This post follows a nanobody, a single-domain antibody fragment of 113 residues, against a DHH family phosphoesterase from Citrobacter. The target sequence may be one domain of the full protein.

Target: MIYVIGHLNPDSDAICTAMMTARWLTLRGQEAVAFRTGEANRETQFIFAQAGLPIPERLSVPLTDRDVWLVDFTEPVQGPDSLAQSNVVGIIDHHRLGGLITRLPPEVWVKPVGSSATLLWQLMTDAIRKQLSPAEATLLLG

Starting nanobody: DVQLQASGGGSVQAGGSLRLSCVASQNIFSSYLAGWYRQVPGSQRERVALIYYGFKYYAGSVEGRFTISRDNAKNSIYLQMNNLKPEDSAVYYCRAAFPDSYWGQGTQVTVSS

The site on the target mixes greasy and charged residues. Met1, Met19, Leu27, Val33, Phe35, Leu53 and Val61 offer hydrophobic surface, while Arg23, Glu31, Glu57 and Arg66 bring charge. On the starting nanobody, CDR1 meets target Glu57 and Glu31, CDR2 lies across the Met19, Arg23 and Leu27 region, and CDR3 pairs Arg95 with target Glu31 and Asp100 with target Arg66.

Everything below, poses and effects alike, is the output of structure prediction, not measurement, and may not reflect real binding. Residues are numbered sequentially along each chain, not by an antibody scheme. Each variant is compared with the template, the best design so far.

### F98H, in CDR3

What happens to binding if we go with F98H?

Prediction: It improves by a wide margin, and His98 joins the template.

In the starting model, the nanobody's Phe98 has no steady contact with the target. His98 packs against target Phe35 and hydrogen-bonds to target Glu57. A likely reason is that histidine is both aromatic and polar, so it can suit a greasy neighbor and an acidic one together. There are trade-offs nearby: Pro99 gains packing on target Met1 but loses its backbone hydrogen bond to target Tyr3.

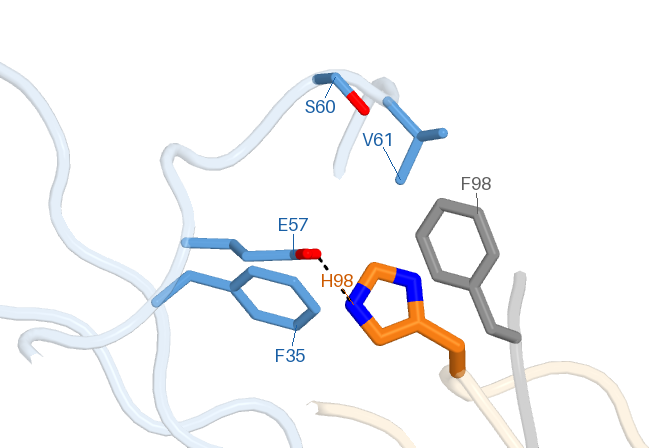
F98H in CDR3, with the old side chain in gray, the new one in orange, and target residues Phe35, Glu57, Ser60 and Val61 in blue. The close-ups each come from a single predicted structure, whose polar contacts are dashed; the text counts only contacts that most of the models share.

### D100E, in CDR3

Would you expect D100E to loosen this binder's hold on the target?

Prediction: No, the hold is roughly unchanged, so the template keeps Asp100.

Asp100 forms a salt bridge with target Arg66. Glu100 carries the same negative charge on a longer side chain, yet the model shows no steady contact for it. The lost salt bridge would suggest a penalty, so the contacts don't explain this result. Keeping an acidic group near Arg66 may be part of the answer.

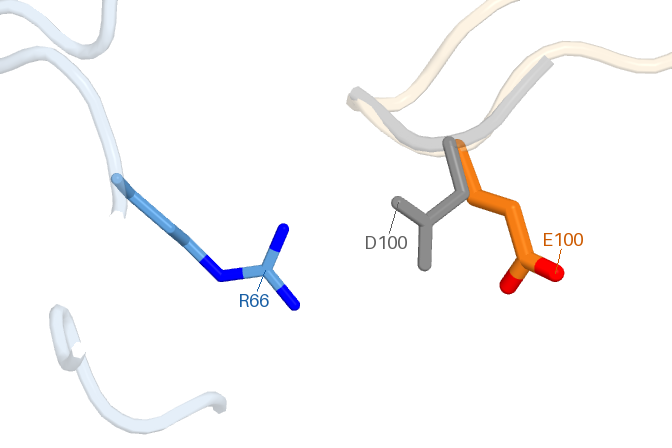
D100E in CDR3, shown with target residue Arg66.

### Y57E, in CDR2

How does Y57E look for binding?

Prediction: Poor; binding deteriorates severely, and the template stays put.

The nanobody's Tyr57 hydrogen-bonds to target Arg23 and packs against Arg23, Thr26 and Leu27. With Glu57 in its place, the model can't settle on a reliable placement for the nanobody. Glutamate could in principle attract Arg23, but it has no aromatic ring to cover Thr26 and Leu27, which probably matters more here.

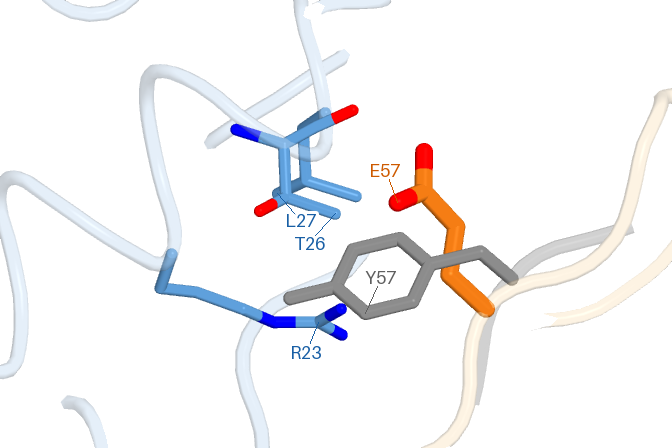
Y57E in CDR2, shown with target residues Arg23, Thr26 and Leu27.

### G54T, in CDR2

What happens to binding if we go with G54T?

Prediction: It improves, and Thr54 is carried forward.

Gly54 has no side chain and makes no steady contact with the target. Thr54 reaches target Leu53 and packs against it. The gain plausibly comes from the methyl group of threonine, which adds a little greasy surface beside a greasy leucine.

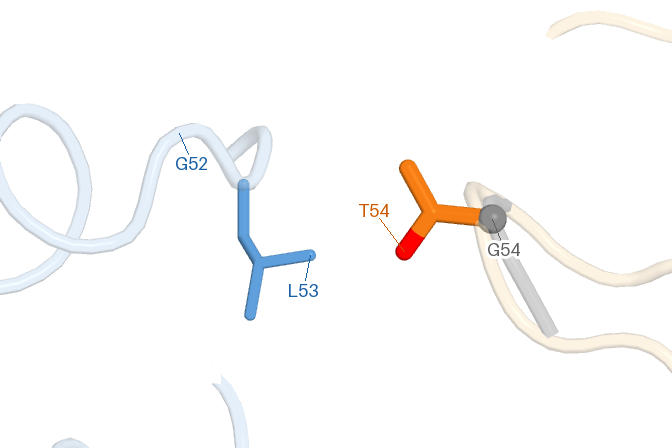
G54T in CDR2, shown with target residues Gly52 and Leu53.

### S101P, in CDR3

Would you expect S101P to loosen this binder's hold on the target?

Prediction: No, it tightens it, and Pro101 enters the template.

Ser101 makes no steady contact, whereas Pro101 packs on target Met1. Swapping a small polar side chain for a nonpolar one is a sensible match for methionine. The surroundings rearrange too. His98 loses its contacts with target Phe35 and Glu57, while Tyr32 now packs on Phe35, Tyr53 on target Pro56, and Arg47 hydrogen-bonds to the backbone of target Gly29. The improvement therefore can't be pinned on Met1 alone.

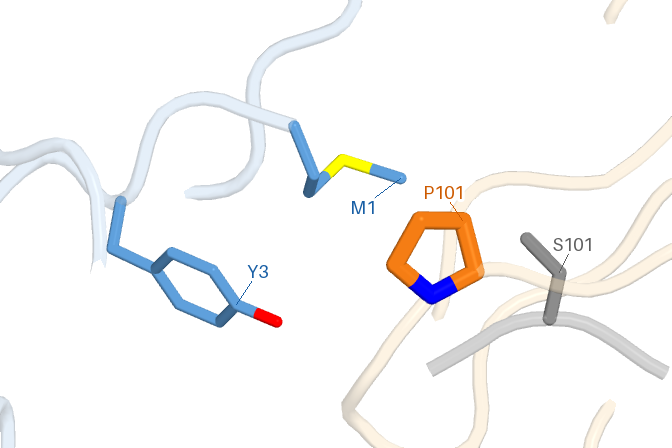
S101P in CDR3, shown with target residues Met1 and Tyr3.

### R95F, in CDR3

How does R95F look for binding?

Prediction: Very poor; binding deteriorates sharply, and Arg95 stays in the template.

Arg95 packs on target Glu31 and forms a salt bridge with it. For the Phe95 variant, no trustworthy docked arrangement emerges. Phenylalanine is bulky but uncharged, so it can't replace the charge pairing with Glu31, and that is the likeliest cause.

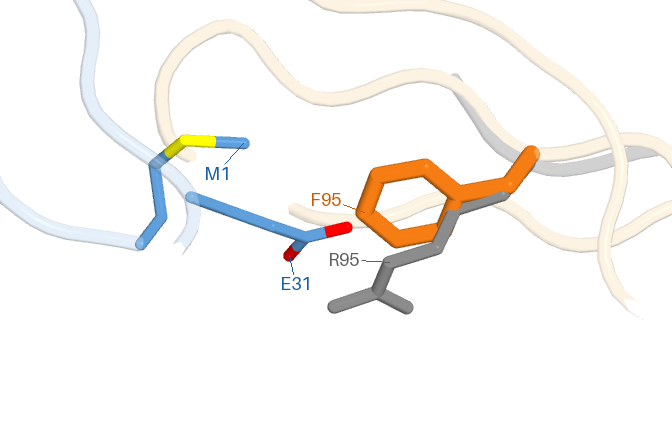
R95F in CDR3, with the variant laid onto the earlier design's pose and target residues Met1 and Glu31 drawn.

### D100N, in CDR3

What happens to binding if we go with D100N?

Prediction: It gets much weaker, and the template is unchanged.

In the current template, Asp100 hydrogen-bonds to target Tyr3 and forms a salt bridge with target Arg66. Asn100 is almost the same size but neutral. It keeps a hydrogen bond to Arg66 and loses the one to Tyr3. The missing negative charge is the probable culprit, which would also fit the earlier tolerance of glutamate. Elsewhere, Ser31 stops packing on target Glu57 and Leu33 loses target Met1.

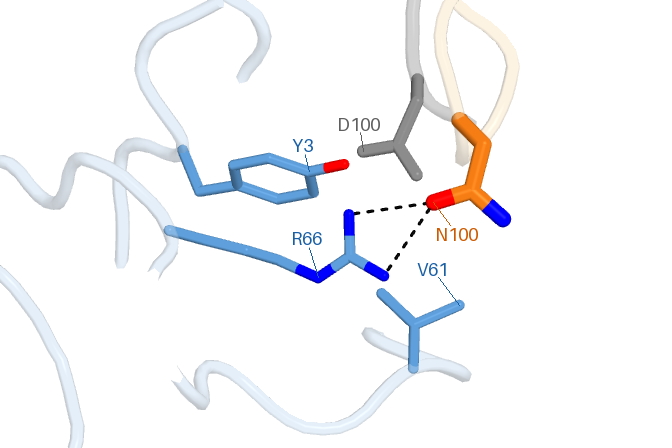
D100N in CDR3, shown with target residues Tyr3, Val61 and Arg66.

### P99Q, in CDR3

Would you expect P99Q to loosen this binder's hold on the target?

Prediction: Yes, it loosens, and the template keeps Pro99.

Pro99 packs on target Val61, and its backbone hydrogen-bonds to target Tyr3. Gln99 keeps that backbone bond and adds plenty: packing on target Phe35, Leu59 and Ser60, plus hydrogen bonds with Ser60 and the backbones of Arg58 and Ser60. Yet the whole pose shifts, and Ser31 loses its hold on target Glu57. The longer, polar side chain seems to win local contacts at the expense of the wider fit, though the contacts alone don't settle the matter.

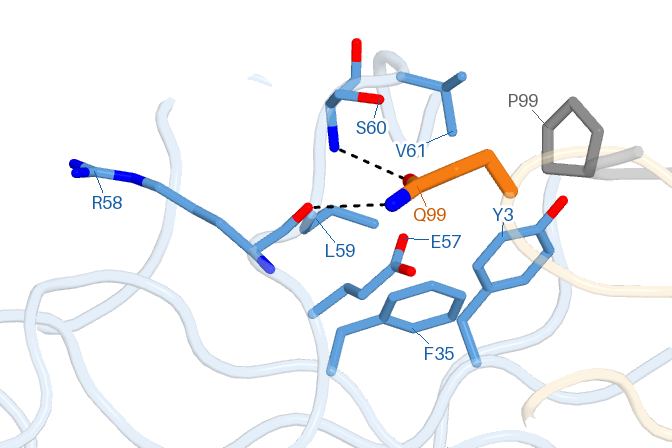
P99Q in CDR3, shown with target residues Tyr3, Phe35, Glu57, Arg58, Leu59, Ser60 and Val61.

### D100V, in CDR3

How does D100V look for binding?

Prediction: Bad; binding deteriorates by a large amount, and Asp100 remains.

The template's Asp100 bonds to target Tyr3 and Arg66. Val100 only grazes those two and Val61. Valine is nonpolar, so it can offer Arg66 neither a charge nor a hydrogen bond, which likely explains much of the loss. Arg47 also gives up its hydrogen bonds to the backbones of target Thr26 and Gln30.

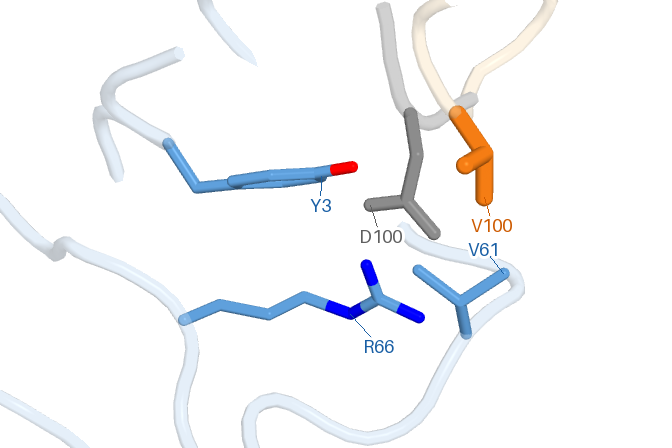
D100V in CDR3, shown with target residues Tyr3, Val61 and Arg66.

### Y32F, in CDR1

What happens to binding if we go with Y32F?

Prediction: Nothing much; it's roughly unchanged, and the template keeps Tyr32.

Tyr32 packs on target Phe35, and Phe32 does the same. The two side chains differ only by a hydroxyl group, which has no hydrogen bond to the target in the template. Its removal would be expected to cost little.

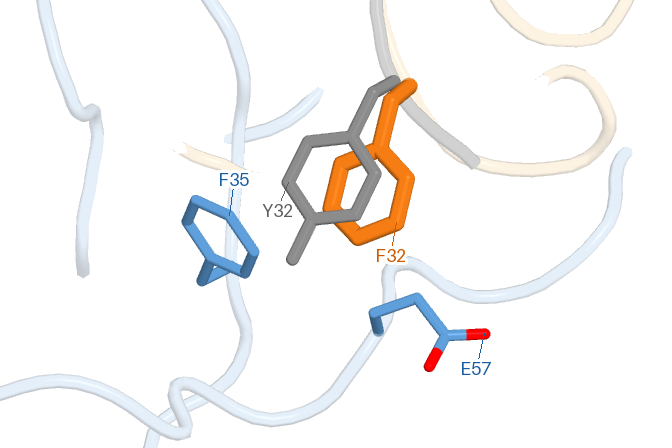
Y32F in CDR1, shown with target residues Phe35 and Glu57.

### Y57A, in CDR2

Would you expect Y57A to loosen this binder's hold on the target?

Prediction: Yes, drastically, so Tyr57 stays.

Tyr57 packs on target Arg23, Thr26 and Leu27. Ala57 is too small to cover that patch, and the model again finds no dependable way to dock the nanobody. Together with the Y57E variant, this suggests that the large aromatic side chain is what the patch needs.

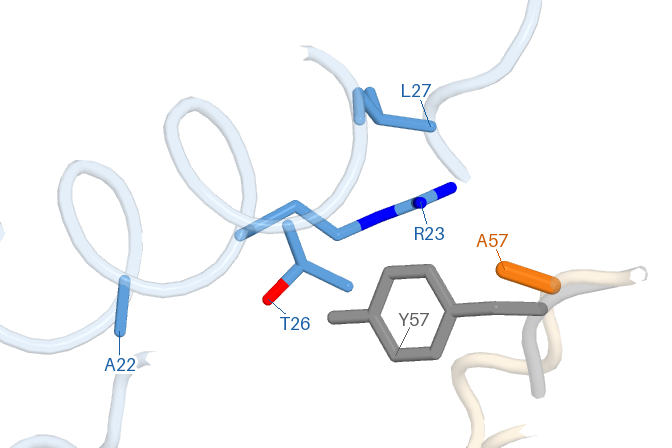
Y57A in CDR2, shown with target residues Ala22, Arg23, Thr26 and Leu27.

### Y52R, in CDR2

How does Y52R look for binding?

Prediction: Unfavorable; binding deteriorates greatly, and the template holds.

Tyr52 packs on target Val33, and its side chain hydrogen-bonds to the backbone of target Ala34. The Arg52 variant leaves the model without a convincing pose. Arginine can form hydrogen bonds, but its charge is a poor match for the greasy surface of Val33, a plausible reason for the drop.

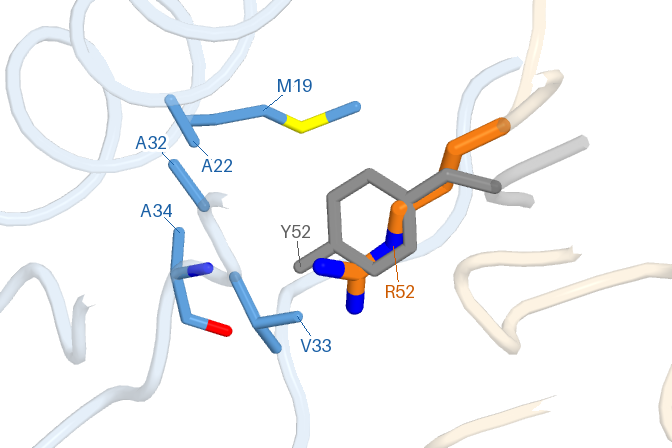
Y52R in CDR2, shown with target residues Met19, Ala22, Ala32, Val33 and Ala34.

### S31G, in CDR1

What happens to binding if we go with S31G?

Prediction: It gets weaker, and Ser31 is retained.

Ser31 hydrogen-bonds to target Glu57 and packs against it. Gly31 has no side chain to do either, and only a marginal contact with Glu57 is left. Losing that polar partner is the simplest explanation. Arg95 also stops packing on target Glu31 in this model.

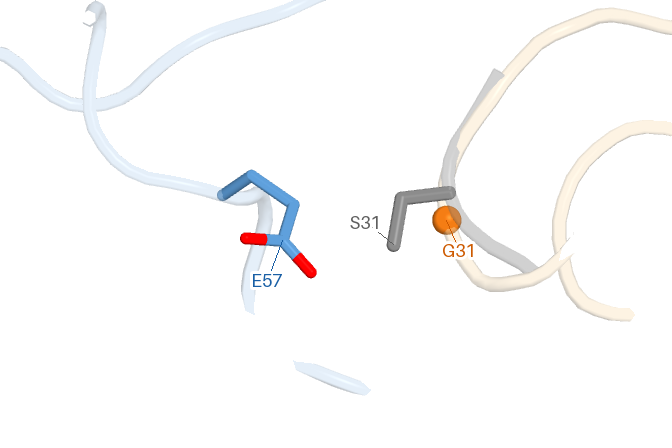
S31G in CDR1, shown with target residue Glu57.

### R95N, in CDR3

Would you expect R95N to loosen this binder's hold on the target?

Prediction: Yes, very much so, and the template keeps Arg95.

Arg95 packs on target Glu31 and is salt-bridged to it. Asn95 is polar but shorter and neutral, and the modelled complex loses any well-defined pose. As with R95F, the positive charge is gone, so the same inference fits: polarity alone doesn't make up for it opposite Glu31.

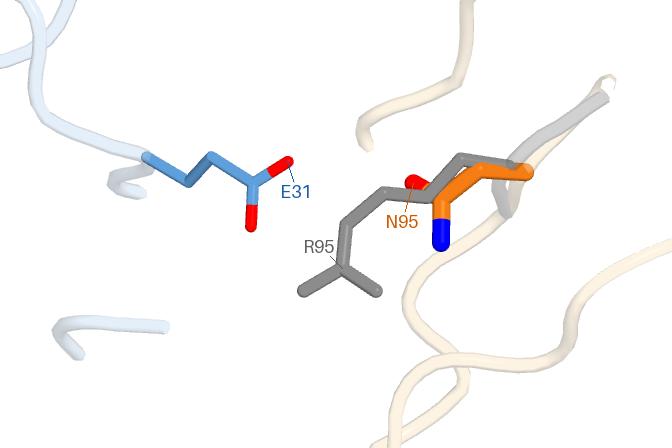
R95N in CDR3, with the variant laid onto the earlier design's pose and target residue Glu31 drawn.

### S31N, in CDR1

How does S31N look for binding?

Prediction: Unremarkable, with binding about the same, so Ser31 stays.

Asn31 reproduces what Ser31 does, both hydrogen-bonding to target Glu57 and packing on it. Asparagine is larger but still polar and neutral. Set beside S31G, this suggests that a polar side chain matters here more than its exact size.

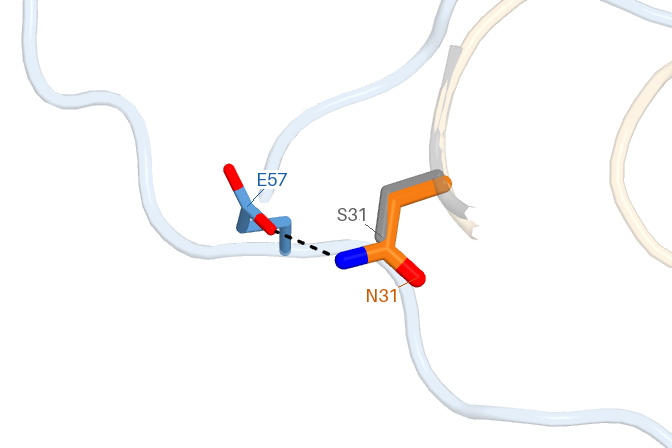
S31N in CDR1, shown with target residue Glu57.

### Y32G, in CDR1

What happens to binding if we go with Y32G?

Prediction: It improves, and Gly32 becomes part of the template.

Tyr32 packs on target Phe35, and Gly32 makes no steady contact at all. In exchange, the nanobody's Pro99 now packs on Phe35. One reading is that removing the bulky ring makes room for Pro99, which would also fit Y32F, where the ring stayed and nothing changed. The contacts hint at this without proving it.

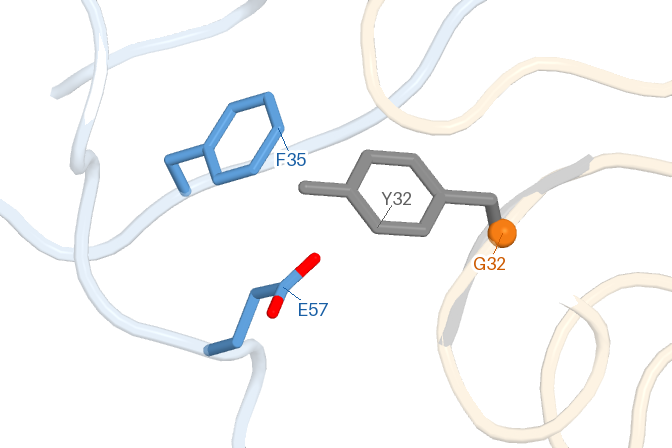
Y32G in CDR1, shown with target residues Phe35 and Glu57.

### Y52P, in CDR2

Would you expect Y52P to loosen this binder's hold on the target?

Prediction: Yes, it loosens, and Tyr52 is kept.

Tyr52 packs on target Val33 and hydrogen-bonds to the backbone of target Ala34. Pro52 has no steady contact with the target. It lacks both the aromatic ring and the hydroxyl, a likely reason for the loss. Other contacts fade as well, including Ser31's hydrogen bond to target Glu57 and Tyr53's packing on target Pro56.

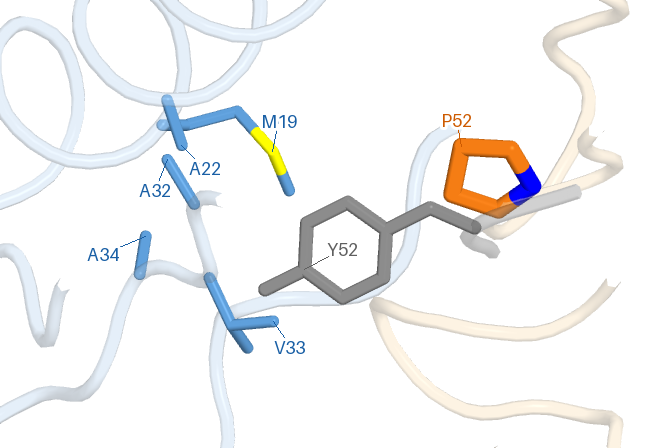
Y52P in CDR2, shown with target residues Met19, Ala22, Ala32, Val33 and Ala34.

### The resulting design

The best design overall is the template carrying F98H + G54T + S101P + Y32G, and its predicted binding is far better than that of the starting nanobody.

Final nanobody: DVQLQASGGGSVQAGGSLRLSCVASQNIFSSGLAGWYRQVPGSQRERVALIYYTFKYYAGSVEGRFTISRDNAKNSIYLQMNNLKPEDSAVYYCRAAHPDPYWGQGTQVTVSS

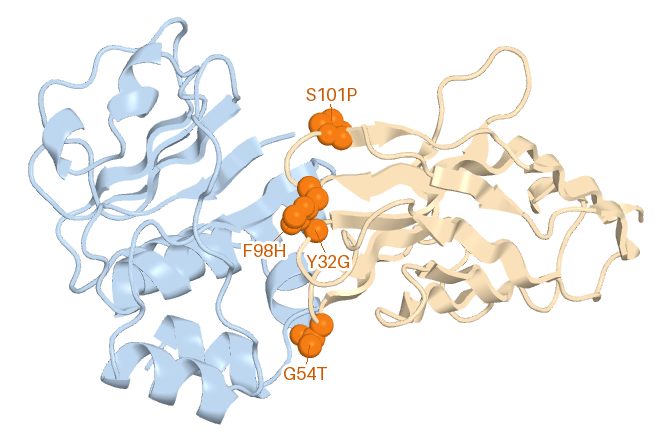
The whole final complex, with the target in pale blue, the nanobody in pale orange, and the side chains that differ from the start as orange spheres.

### What this target wants from a binder

The predictions favor matching charge with charge at two places. Position 95 needs a positive side chain facing target Glu31; both neutral replacements, one greasy and one polar, fare very badly. Position 100 favors a negative one near target Arg66. Aspartate and glutamate score alike, even though glutamate shows no steady contact, while asparagine and valine are much worse.

In CDR2, keep the tyrosines at 52 and 57. Tyr57 covers target Arg23, Thr26 and Leu27, and neither a small nor an acidic residue replaces it. Tyr52 serves target Val33 and Ala34, where arginine and proline both fail to stand in. Threonine at 54 adds useful packing on target Leu53. Tyr53 and Phe55 also make broad contacts in the final model, but no mutation tests them.

In CDR1, position 31 wants a small or medium polar side chain for target Glu57: serine and asparagine are equivalent, and glycine is weaker. Position 32 needs no aromatic ring, and glycine is preferred.

In the rest of CDR3, proline suits position 99 better than glutamine, despite glutamine's many contacts, and proline at 101 helps, perhaps through target Met1. Histidine at 98 is strongly favored over phenylalanine, but its first contacts vanish once Pro101 arrives, so the reason for its benefit remains open.

Above all, avoid neutralizing the charged pairs or stripping the CDR2 tyrosines, and don't judge a mutation by its number of contacts alone.